The target is a DUF6950 domain-containing protein from an unclassified member of the Caudoviricetes, the tailed bacteriophages. The sequence shown may be only one domain of it.

Target sequence: MNYINILEKYNFQELEYGKNDCNIQFLECFEPNIYKEILGRYKTELGGARKAKQLCGYMSIKELVLDNPNIYKPIDVNFVRYGDFFVNNHHIAICLGDKTFAYVDGHFRVVDTKIFTDDVKFKPYRKDI

The binder is a 63-residue helical minibinder, and it begins as this design: MTKEEKEEAKEFLEDLRFYFKEVFGFEGDPEEIVAFADAKSHILQEEGKKALELVKKYLKENQ

Predicted complex (target, then binder):
Amino acid sequence: MNYINILEKYNFQELEYGKNDCNIQFLECFEPNIYKEILGRYKTELGGARKAKQLCGYMSIKELVLDNPNIYKPIDVNFVRYGDFFVNNHHIAICLGDKTFAYVDGHFRVVDTKIFTDDVKFKPYRKDI
Amino acid sequence: MTKEEKEEAKEFLEDLRFYFKEVFGFEGDPEEIVAFADAKSHILQEEGKKALELVKKYLKENQ
């Protein structure tokens, strides 16, 4: 899967719920069928939770990931690699190797992956295909 | 209010209704939902606060 090509359009873009937020980016990368159904269908964080619940039974990506451990495996932070992702209570960041795509200072951009591997609040996962 | 603003207000009222029921077990009429949202305004982001103002305007114009 070529996550860099998918994420390039979000680079240096501001947050816009329902069109360019970390949930939309995650869904385009890992759940493209849900992405196609939810894109542009909400304008607020609460609106996103309602639409996601209606479409897939979960209010958040974190809920989806935690309830599906056969699909989304926890990863030891020392073995994080391209295509893994970090989740905390509020955000998702997608690992691209030495760099991770995340919301930083008002924009989506690449930053050092070490920021996330050093932060105990972010838990890494891998989609088991 | 424009047609677009009315639709946005109605949609966000349903978003609030859904969220308060699922997270807090709260149910109420539209005015009770707005009052609950005001009491919980710290959980709303800027877009949500703007949408709440549209809901308030919508309810006044339709009452």
């Amino acid at each position: 899967m070529n996550y860099i090509n998918i994420l390039e359009k979000y680079n240096f873009q501001e947050l816009e719920y329902g069109k360019n937020d970390c949930n939309i980016q995650f869904l385009e990368c890992f759940e493209p069928n849900i992405y196609k159904e939810i894109l542009g269908r909400y304008k607020t964080e609460l609106g996103g939770a309602r639409k996601a619940k209606q479409l897939c039974g979960y209010m958040s990506i974190k809920e989806l990931v935690l309830d599906n451990p056969n699909i989304y495996k926890p990863i030891d932070v020392n073995f994080v690699r391209y295509g893994d992702f970090f989740v905390n209570n509020h955000h998702i960041a997608i690992c691209l190797g030495d760099k991770t795509f995340a919301y930083v200072d008002g924009h989506f951009r690449v930053v050092d992956t070490k920021i996330f591997t050093d932060d105990v609040k972010f838990k890494p996962y891998r989609k088991d295909i | 209010m424009t047609k677009e603003e009315k639709e946005e207000a109605k949609e966000f009222l349903e978003d609030l209704r859904f969220y308060f029921k699922e997270v807090f077990g709260f149910e109420g009429d539209p005015e009770e939902i707005v009052a609950f949202a005001d009491a919980k305004s710290h959980i709303l982001q800027e877009e949500g606060k703007k949408a709440l103002e549209l809901v308030k305007k919508y309810l006044k114009e339709n009452q």

The starting design sits on a target helix that includes Leu46, Gly47, Arg50, Lys51 and Lys53, flanked by Thr44 and Met59, with Tyr17 off to one side. This surface is mixed: positive charge from the arginine and lysines lies beside nonpolar patches at Leu46 and Met59. The binder meets it mostly with helix 1. Glu11 and Asp15 form salt bridges to the basic residues, while Phe12, Phe18, Tyr19 and Glu22 pack against the surface. Leu44, in a loop, rests on target Leu46, and Glu47, in helix 3, rests on target Tyr17.

Both the structures and the binding changes described here are a model's predictions; none of them has been observed in an experiment. Each candidate is compared with the baseline, meaning the best design so far, which at first is the starting design.

## Candidate 1: positions 11 and 18

The mutations are p.Glu11Asp and p.Phe18Val, both in helix 1, and together they are predicted to weaken binding. In the baseline, Glu11 forms salt bridges with target Arg50 and Lys51, and Phe18 packs against Arg50, Lys53 and Met59. With both changed, the model no longer settles on a placement it trusts, so no new contacts can be read. Valine is smaller than phenylalanine and has no ring, which may leave that patch poorly covered, but the pair does not show which mutation matters. The starting design remains the baseline.

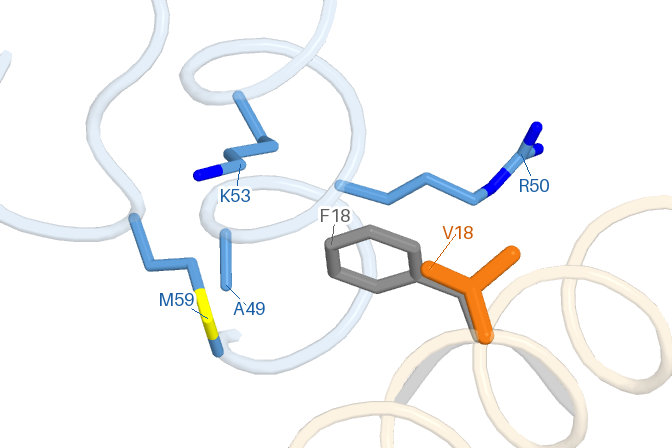
Close-up of p.Phe18Val laid onto the earlier design's pose, with the old side chain in gray, the new one in orange and target residues Ala49, Arg50, Lys53 and Met59 in blue. Each close-up shows one of several predicted models, with close polar atoms joined by dashes; some don't hold up in repeat predictions, and the text doesn't count them.

## Candidate 2: position 45

This candidate carries one mutation, p.Gln45Ser, in the loop before helix 3. It comes out ahead in the prediction and becomes the new baseline. Gln45 makes only marginal contact with target Tyr17 and target Glu45, whereas Ser45 packs against Tyr17. The smaller side chain probably lets the loop sit closer to the target here.

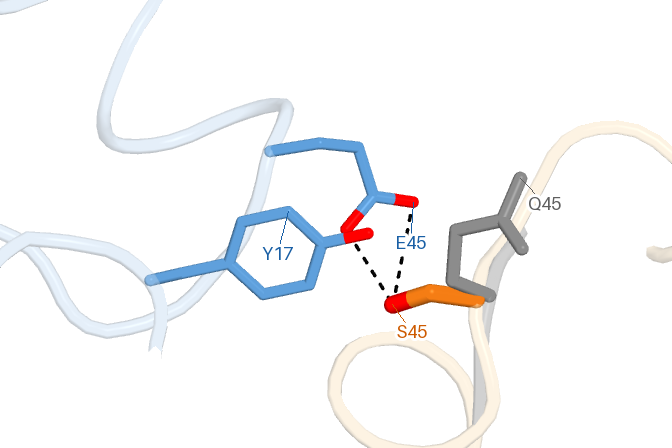
Close-up of p.Gln45Ser with target residues Tyr17 and Glu45.

## Candidate 3: position 22

Here p.Glu22Asp shortens an acidic side chain in helix 1 and keeps its charge. The candidate is predicted to bind far more weakly, and the baseline stands. Glu22 packs against target Met59, and after the mutation the model finds no dependable placement. Since the charge is unchanged, the likeliest culprit is the lost length, which would leave aspartate with less reach towards Met59 in this pose.

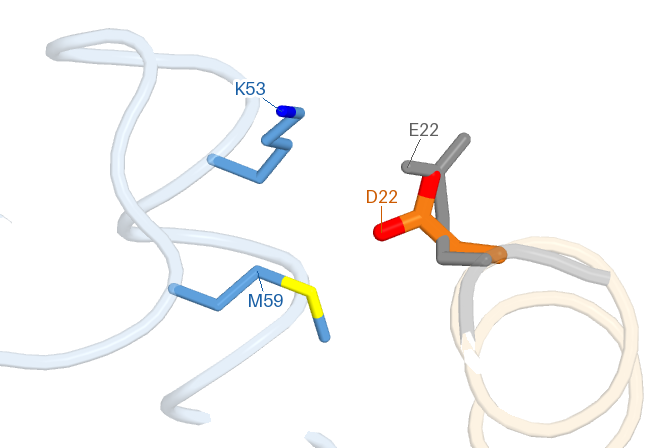
Close-up of p.Glu22Asp with target residues Lys53 and Met59.

## Candidate 4: positions 11 and 18 again

p.Glu11Asp returns, this time with p.Phe18Leu. The pair scores far below the baseline in the prediction and is dropped. In the current baseline Glu11 only grazes Arg50 and Lys51, while Phe18 still packs firmly against Arg50, Lys53 and Met59. Neither new residue can be placed with confidence. Leucine is nonpolar like phenylalanine but lacks the flat aromatic ring, which may be what this spot misses, although the change at position 11 clouds that reading.

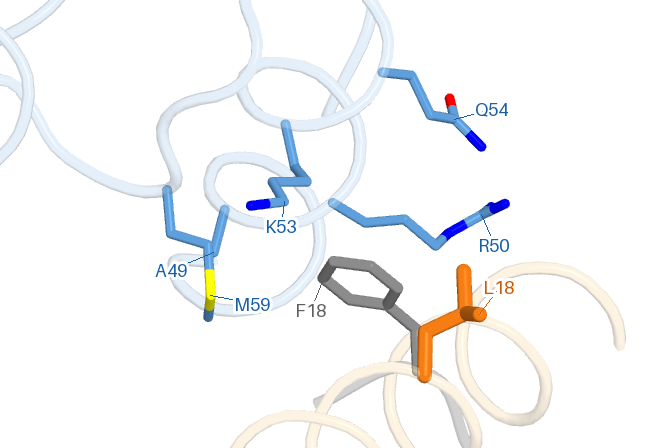
Close-up of p.Phe18Leu laid onto the earlier design's pose, with target residues Ala49, Arg50, Lys53, Gln54 and Met59.

## Candidate 5: position 18 alone

p.Phe18Leu is now made by itself. It is predicted to weaken binding by a large margin, so the baseline does not change. The contacts at stake are Phe18 against Arg50, Lys53 and Met59, and with Leu18 the model again has no reliable pose. This single mutation shows that, in this background, leucine is enough to spoil the prediction without any help from position 11. Loss of the aromatic ring remains a reasonable inference.

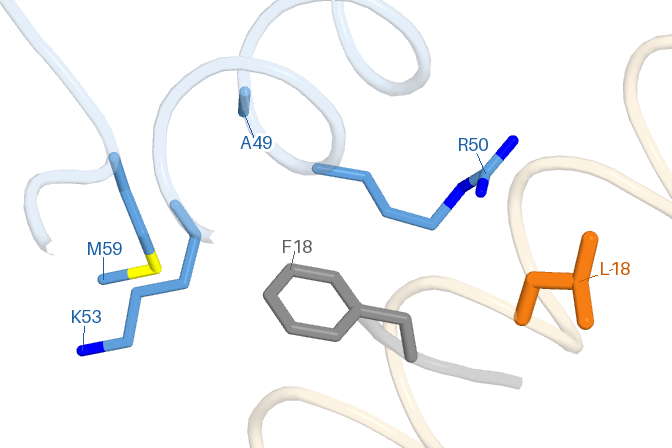
Close-up of p.Phe18Leu with target residues Ala49, Arg50, Lys53 and Met59.

## Candidate 6: positions 18, 39 and 40

Three mutations come together: p.Phe18Glu in helix 1, and p.Ala39Lys and p.Lys40Met in helix 2. The candidate falls far behind in the prediction, and the baseline is kept. Positions 39 and 40 have no lasting contact with the target beforehand, while Phe18 has its usual packing. Glutamate might look attractive beside Arg50 and Lys53, yet the model cannot place the binder confidently. Perhaps opposite charge does not make up for the lost nonpolar surface, though the helix 2 changes could also contribute.

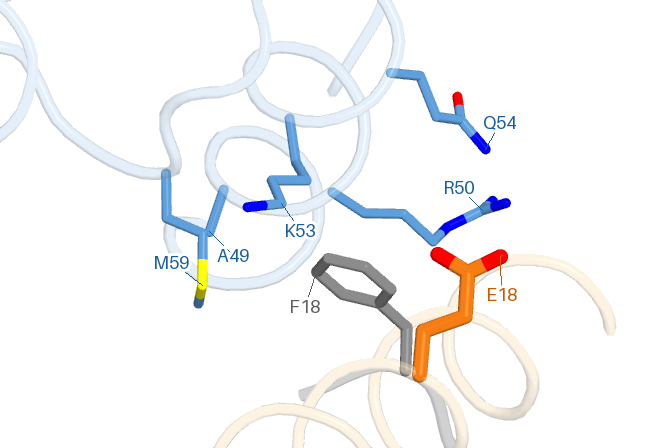
Close-up of p.Phe18Glu laid onto the earlier design's pose, with target residues Ala49, Arg50, Lys53, Gln54 and Met59.

## Candidate 7: positions 18, 23 and 44

The mutations are p.Phe18Asn, p.Val23Ser and p.Leu44Ala, and the combination is predicted to bind far more weakly than the baseline, which is retained. Phe18 covers Arg50, Lys53 and Met59, Val23 brushes Met59, and Leu44 packs against target Leu46. All three mutations reduce nonpolar surface, two by introducing polar groups and one by trimming the side chain. That shared loss may explain why no trustworthy pose emerges, but the effects cannot be separated.

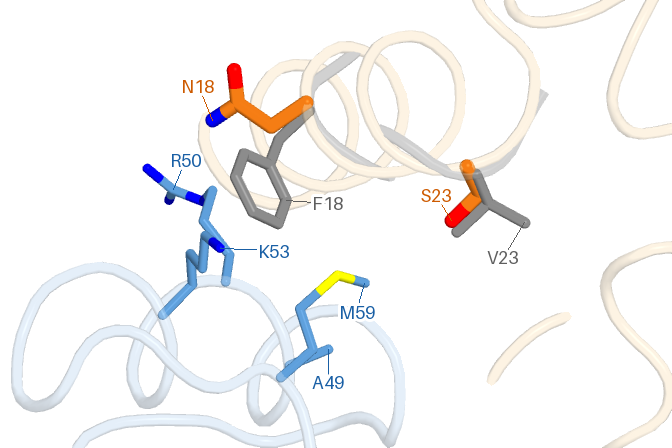
Close-up of p.Phe18Asn and p.Val23Ser laid onto the earlier design's pose, with target residues Ala49, Arg50, Lys53 and Met59.

## Candidate 8: positions 11 and 23

p.Glu11Asp is joined by p.Val23Phe, which puts a large aromatic ring near the far end of helix 1. The pair comes out far behind in the prediction, and the baseline holds. Val23 has only a slight contact with Met59, and Glu11 a slight one with Arg50 and Lys51. The model does not commit to a pose for the double mutant. With Phe18 already packed against Met59, a second bulky ring may be too much for the space, though position 11 changes as well.

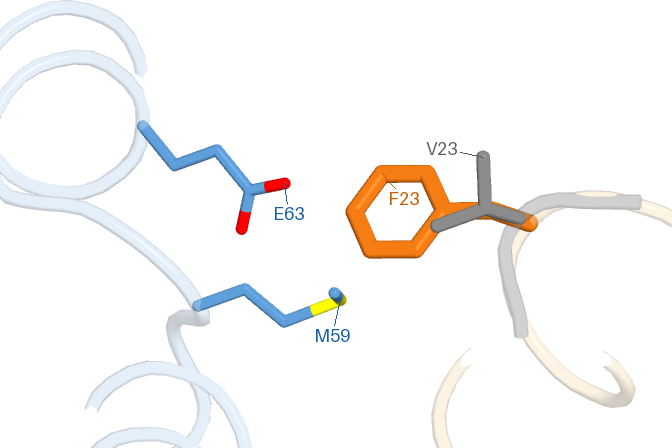
Close-up of p.Val23Phe laid onto the earlier design's pose, with target residues Met59 and Glu63.

## Candidate 9: positions 12, 22 and 45

This candidate combines p.Phe12Leu, p.Glu22Asn and p.Ser45Lys. It scores far below the baseline in the prediction and is not carried forward. Phe12 packs against target Thr44, Glu22 against Met59, and Ser45 against Tyr17; with all three replaced, no confident placement remains. Lysine is much bulkier than serine and could disturb the close loop contact, but any of the three mutations might be responsible.

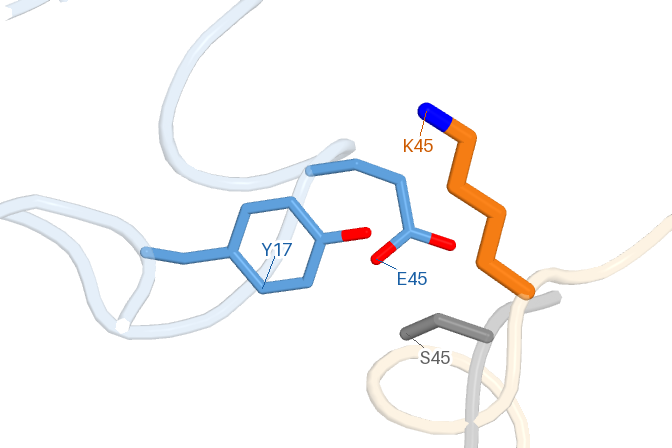
Close-up of p.Ser45Lys laid onto the earlier design's pose, with target residues Tyr17 and Glu45.

## Candidate 10: positions 11, 15 and 18

p.Glu11Lys, p.Asp15Glu and p.Phe18Leu are made together on helix 1. The triple mutant is predicted to weaken binding greatly, leaving the baseline in place. Asp15 packs against Leu46 and Gly47 and forms a salt bridge with Arg50, while Glu11 lies at the edge of Arg50 and Lys51. Lys11 would bring positive charge towards a surface that is already positive, so repulsion is a plausible part of the failure. Leu18 alone does similar harm in this background, so the other two cannot be judged separately.

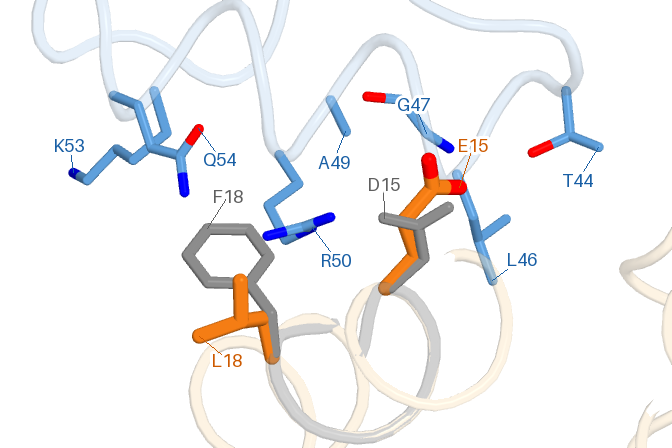
Close-up of p.Asp15Glu and p.Phe18Leu laid onto the earlier design's pose, with target residues including Thr44, Leu46, Gly47, Arg50 and Lys53.

## Candidate 11: positions 15 and 45

The mutations here are p.Asp15Thr in helix 1 and p.Ser45His in the loop. Predicted binding is far weaker, and the baseline remains. Asp15 gives up its negative charge, and with it the means to form a salt bridge with Arg50. Ser45, which packs against Tyr17, becomes a larger ring. The model reports no reliable pose. Losing the charge at position 15 is a sensible suspect, but position 45 cannot be cleared.

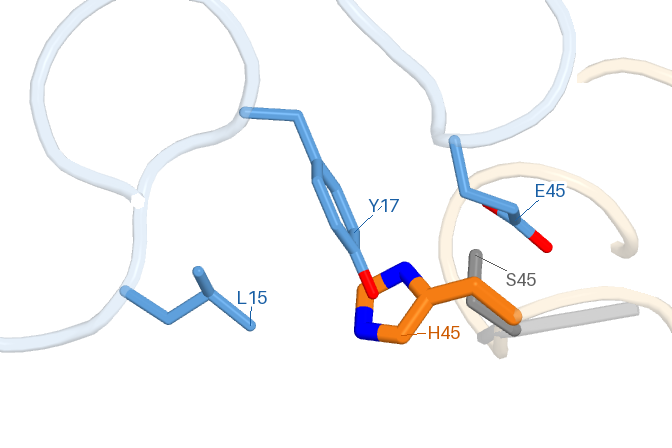
Close-up of p.Ser45His laid onto the earlier design's pose, with target residues Leu15, Tyr17 and Glu45.

## Candidate 12: position 18 without a side chain

p.Phe18Gly, a single mutation, strips the side chain from the middle of helix 1. It comes out far behind in the prediction, and the baseline is unchanged. Everything Phe18 contributes at Arg50, Lys53 and Met59 has to go, since glycine has no side chain to offer. The model then fails to place the binder with confidence, as might be expected if this packing helps hold the pose.

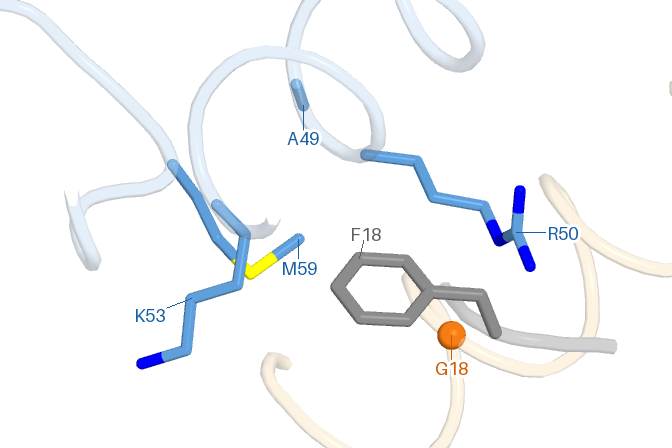
Close-up of p.Phe18Gly with target residues Ala49, Arg50, Lys53 and Met59.

## Candidate 13: positions 8 and 18

p.Glu8Ala and p.Phe18Tyr are tested as a pair. The candidate is predicted to bind far more weakly, so the baseline stays. Glu8 has only a fleeting contact with target Lys43, whereas Phe18 is well packed. Tyrosine keeps the ring and adds a polar hydroxyl, which may sit badly where phenylalanine fits. An aromatic ring by itself therefore does not guarantee a good result at position 18, though the change at position 8 leaves some doubt.

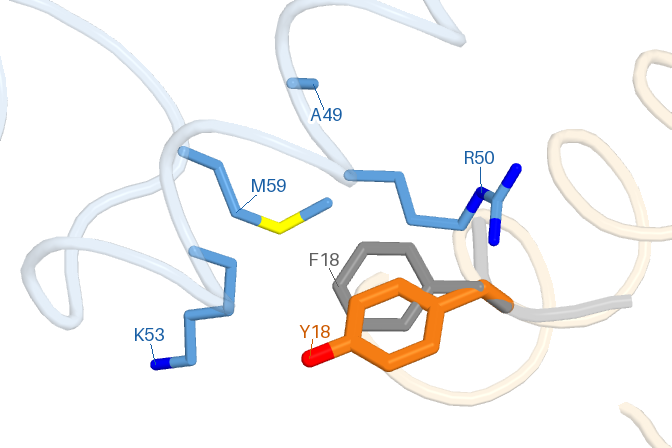
Close-up of p.Phe18Tyr with target residues Ala49, Arg50, Lys53 and Met59.

## Candidate 14: position 14

The single mutation p.Glu14Ala removes a negative charge from helix 1. Predicted binding is essentially level with the baseline, which is kept. Glu14 makes only a marginal contact with Arg50, and Ala14 does the same. The charge at this position apparently counts for little, presumably because the side chain is never properly engaged.

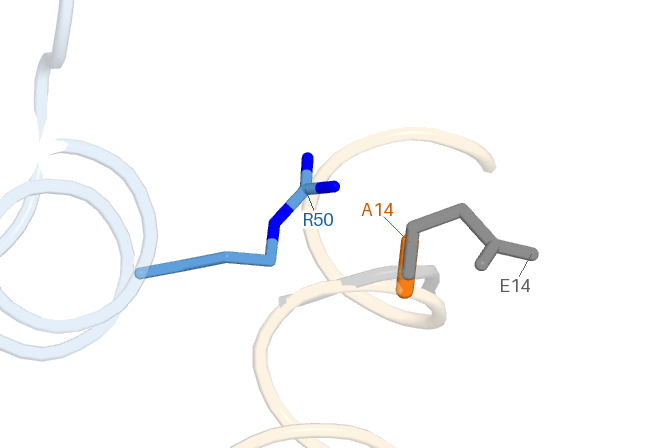
Close-up of p.Glu14Ala with target residue Arg50.

## Candidate 15: positions 11 and 16

p.Glu11Asp appears once more, now with p.Leu16Met. This pair is predicted to strengthen binding and becomes the new baseline. Asp11 forms a salt bridge with Arg50, where Glu11 had made only a glancing contact. Met16 touches Leu46 as lightly as Leu16 did, and Tyr19, itself unchanged, now also packs against Ala49. The opposite charges of Asp11 and Arg50 may well help, but the two mutations were not tested apart.

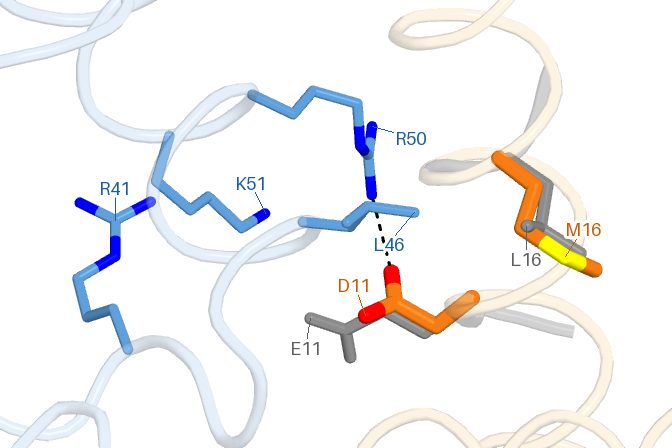
Close-up of p.Glu11Asp and p.Leu16Met with target residues Arg41, Leu46, Arg50 and Lys51.

## Candidate 16: positions 18 and 23

p.Phe18Leu and p.Val23Phe are combined, so the large ring moves from position 18 to position 23. The candidate scores above the baseline in the prediction and replaces it. The binder shifts on the target: Leu18 keeps only the contact with Arg50, while Phe23 takes over the packing against Arg50, Lys53 and Met59. Asp15 exchanges its salt bridge with Arg50 for a hydrogen bond to Thr44, and the salt bridge from Asp11 is lost. Tyr19 gains packing on Arg50. A smaller residue at 18 probably makes room for the ring at 23.

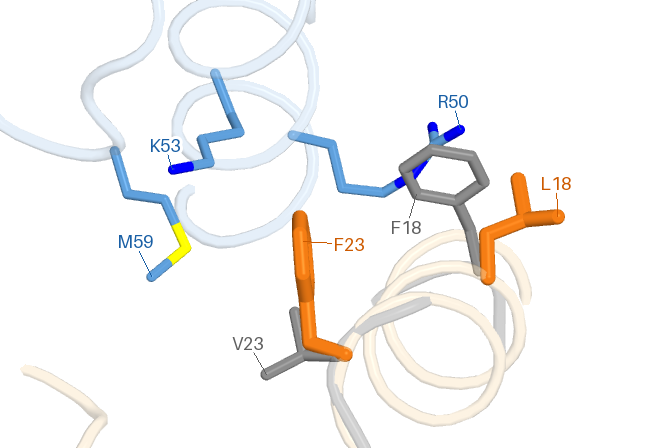
Close-up of p.Phe18Leu and p.Val23Phe, the old binder laid onto the new pose, with target residues Arg50, Lys53 and Met59.

## Candidate 17: positions 4, 22 and 37

The mutations are p.Glu4Lys and p.Glu22Asp in helix 1 and p.Ala37Gly in helix 2. Together they are predicted to bind more tightly than the baseline, and all three are carried forward. In the shifted pose Glu22 forms a salt bridge with Arg50, and Asp22 preserves it, as its matching charge allows. Positions 4 and 37 have no lasting contact with the target before or after, and Tyr19 loses its packing on Arg50. The contacts therefore do not explain the gain, and none of the three can claim it.

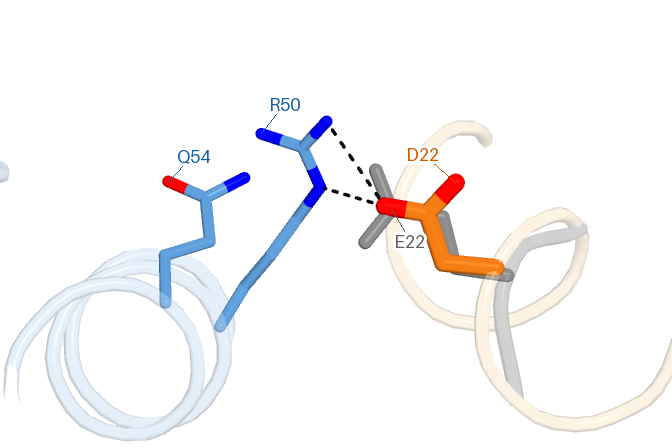
Close-up of p.Glu22Asp with target residues Arg50 and Gln54.

## Candidate 18: position 51

p.Ala51Thr is a single mutation in helix 3. It is predicted to weaken binding by a wide margin and is set aside. Neither Ala51 nor Thr51 has a steady contact with the target, so the interface offers no explanation. Threonine is generally less favorable in helices than alanine, so an effect on the binder's own fold is possible, but that is only a guess.

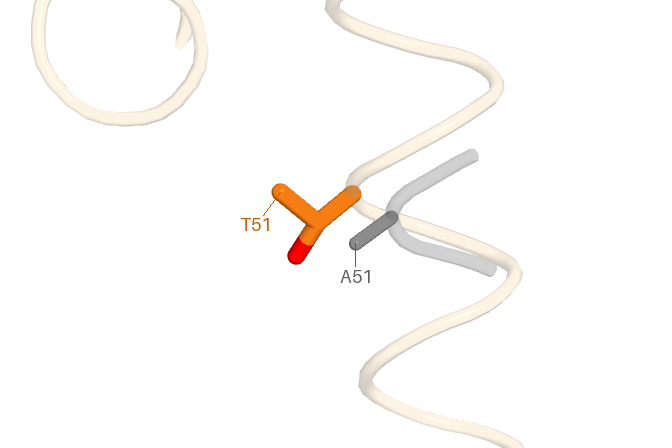
Close-up of p.Ala51Thr, with no target residue close enough to be drawn.

## The overall best, and what this target wants

The best design overall is candidate 17, predicted to bind far more tightly than the starting design: MTKKEKEEAKDFLEDMRLYFKDFFGFEGDPEEIVAFGDAKSHILSEEGKKALELVKKYLKENQ

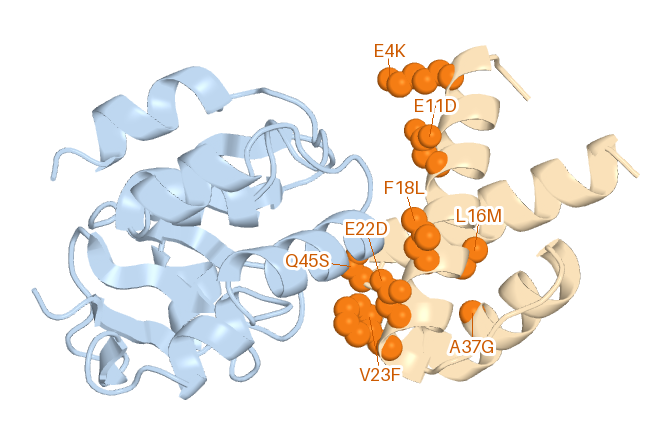
The whole final complex, with the target in pale blue, the binder in pale orange and the side chains that differ from the start as orange spheres.

The predictions favor a binder whose helix 1 brings both nonpolar bulk and negative charge to the target's basic helix. Positions 18 and 23 need to be considered together. Phe18 tolerates none of the replacements tried while Val23 is present, yet Leu18 with Phe23 is favored in the later background. One well-placed phenylalanine over Arg50, Lys53 and Met59 seems to be what counts, and it is best not to change one of these positions without regard to the other.

Acidic residues suit the surface around Arg50. Asp22 holds a salt bridge there in the final pose, although the same mutation was strongly disfavored in the earlier one. Asp15 now hydrogen-bonds to Thr44 and packs against Thr44 and Gly47; both replacements tried there came in losing combinations, so keeping aspartate is the cautious choice. Position 11 accepts aspartate in the right company, while lysine appeared only in a failed triple.

Phe12 and Tyr19 supply further packing, on Thr44 and Leu46 and on Leu46 and Met59 respectively. Leu44 packs against Leu46, and its backbone hydrogen-bonds to His90. At position 45 a small serine is favored: it hydrogen-bonds to target Glu45 and packs against His90, whereas lysine and histidine appeared only in losing combinations. Glu47 packs against Leu15 and Tyr103 and hydrogen-bonds to His91, though no mutation tested it.

Position 14 looks free to vary. Position 51 does not, even though it lies away from the target, a reminder that residues outside the interface can still matter to the prediction.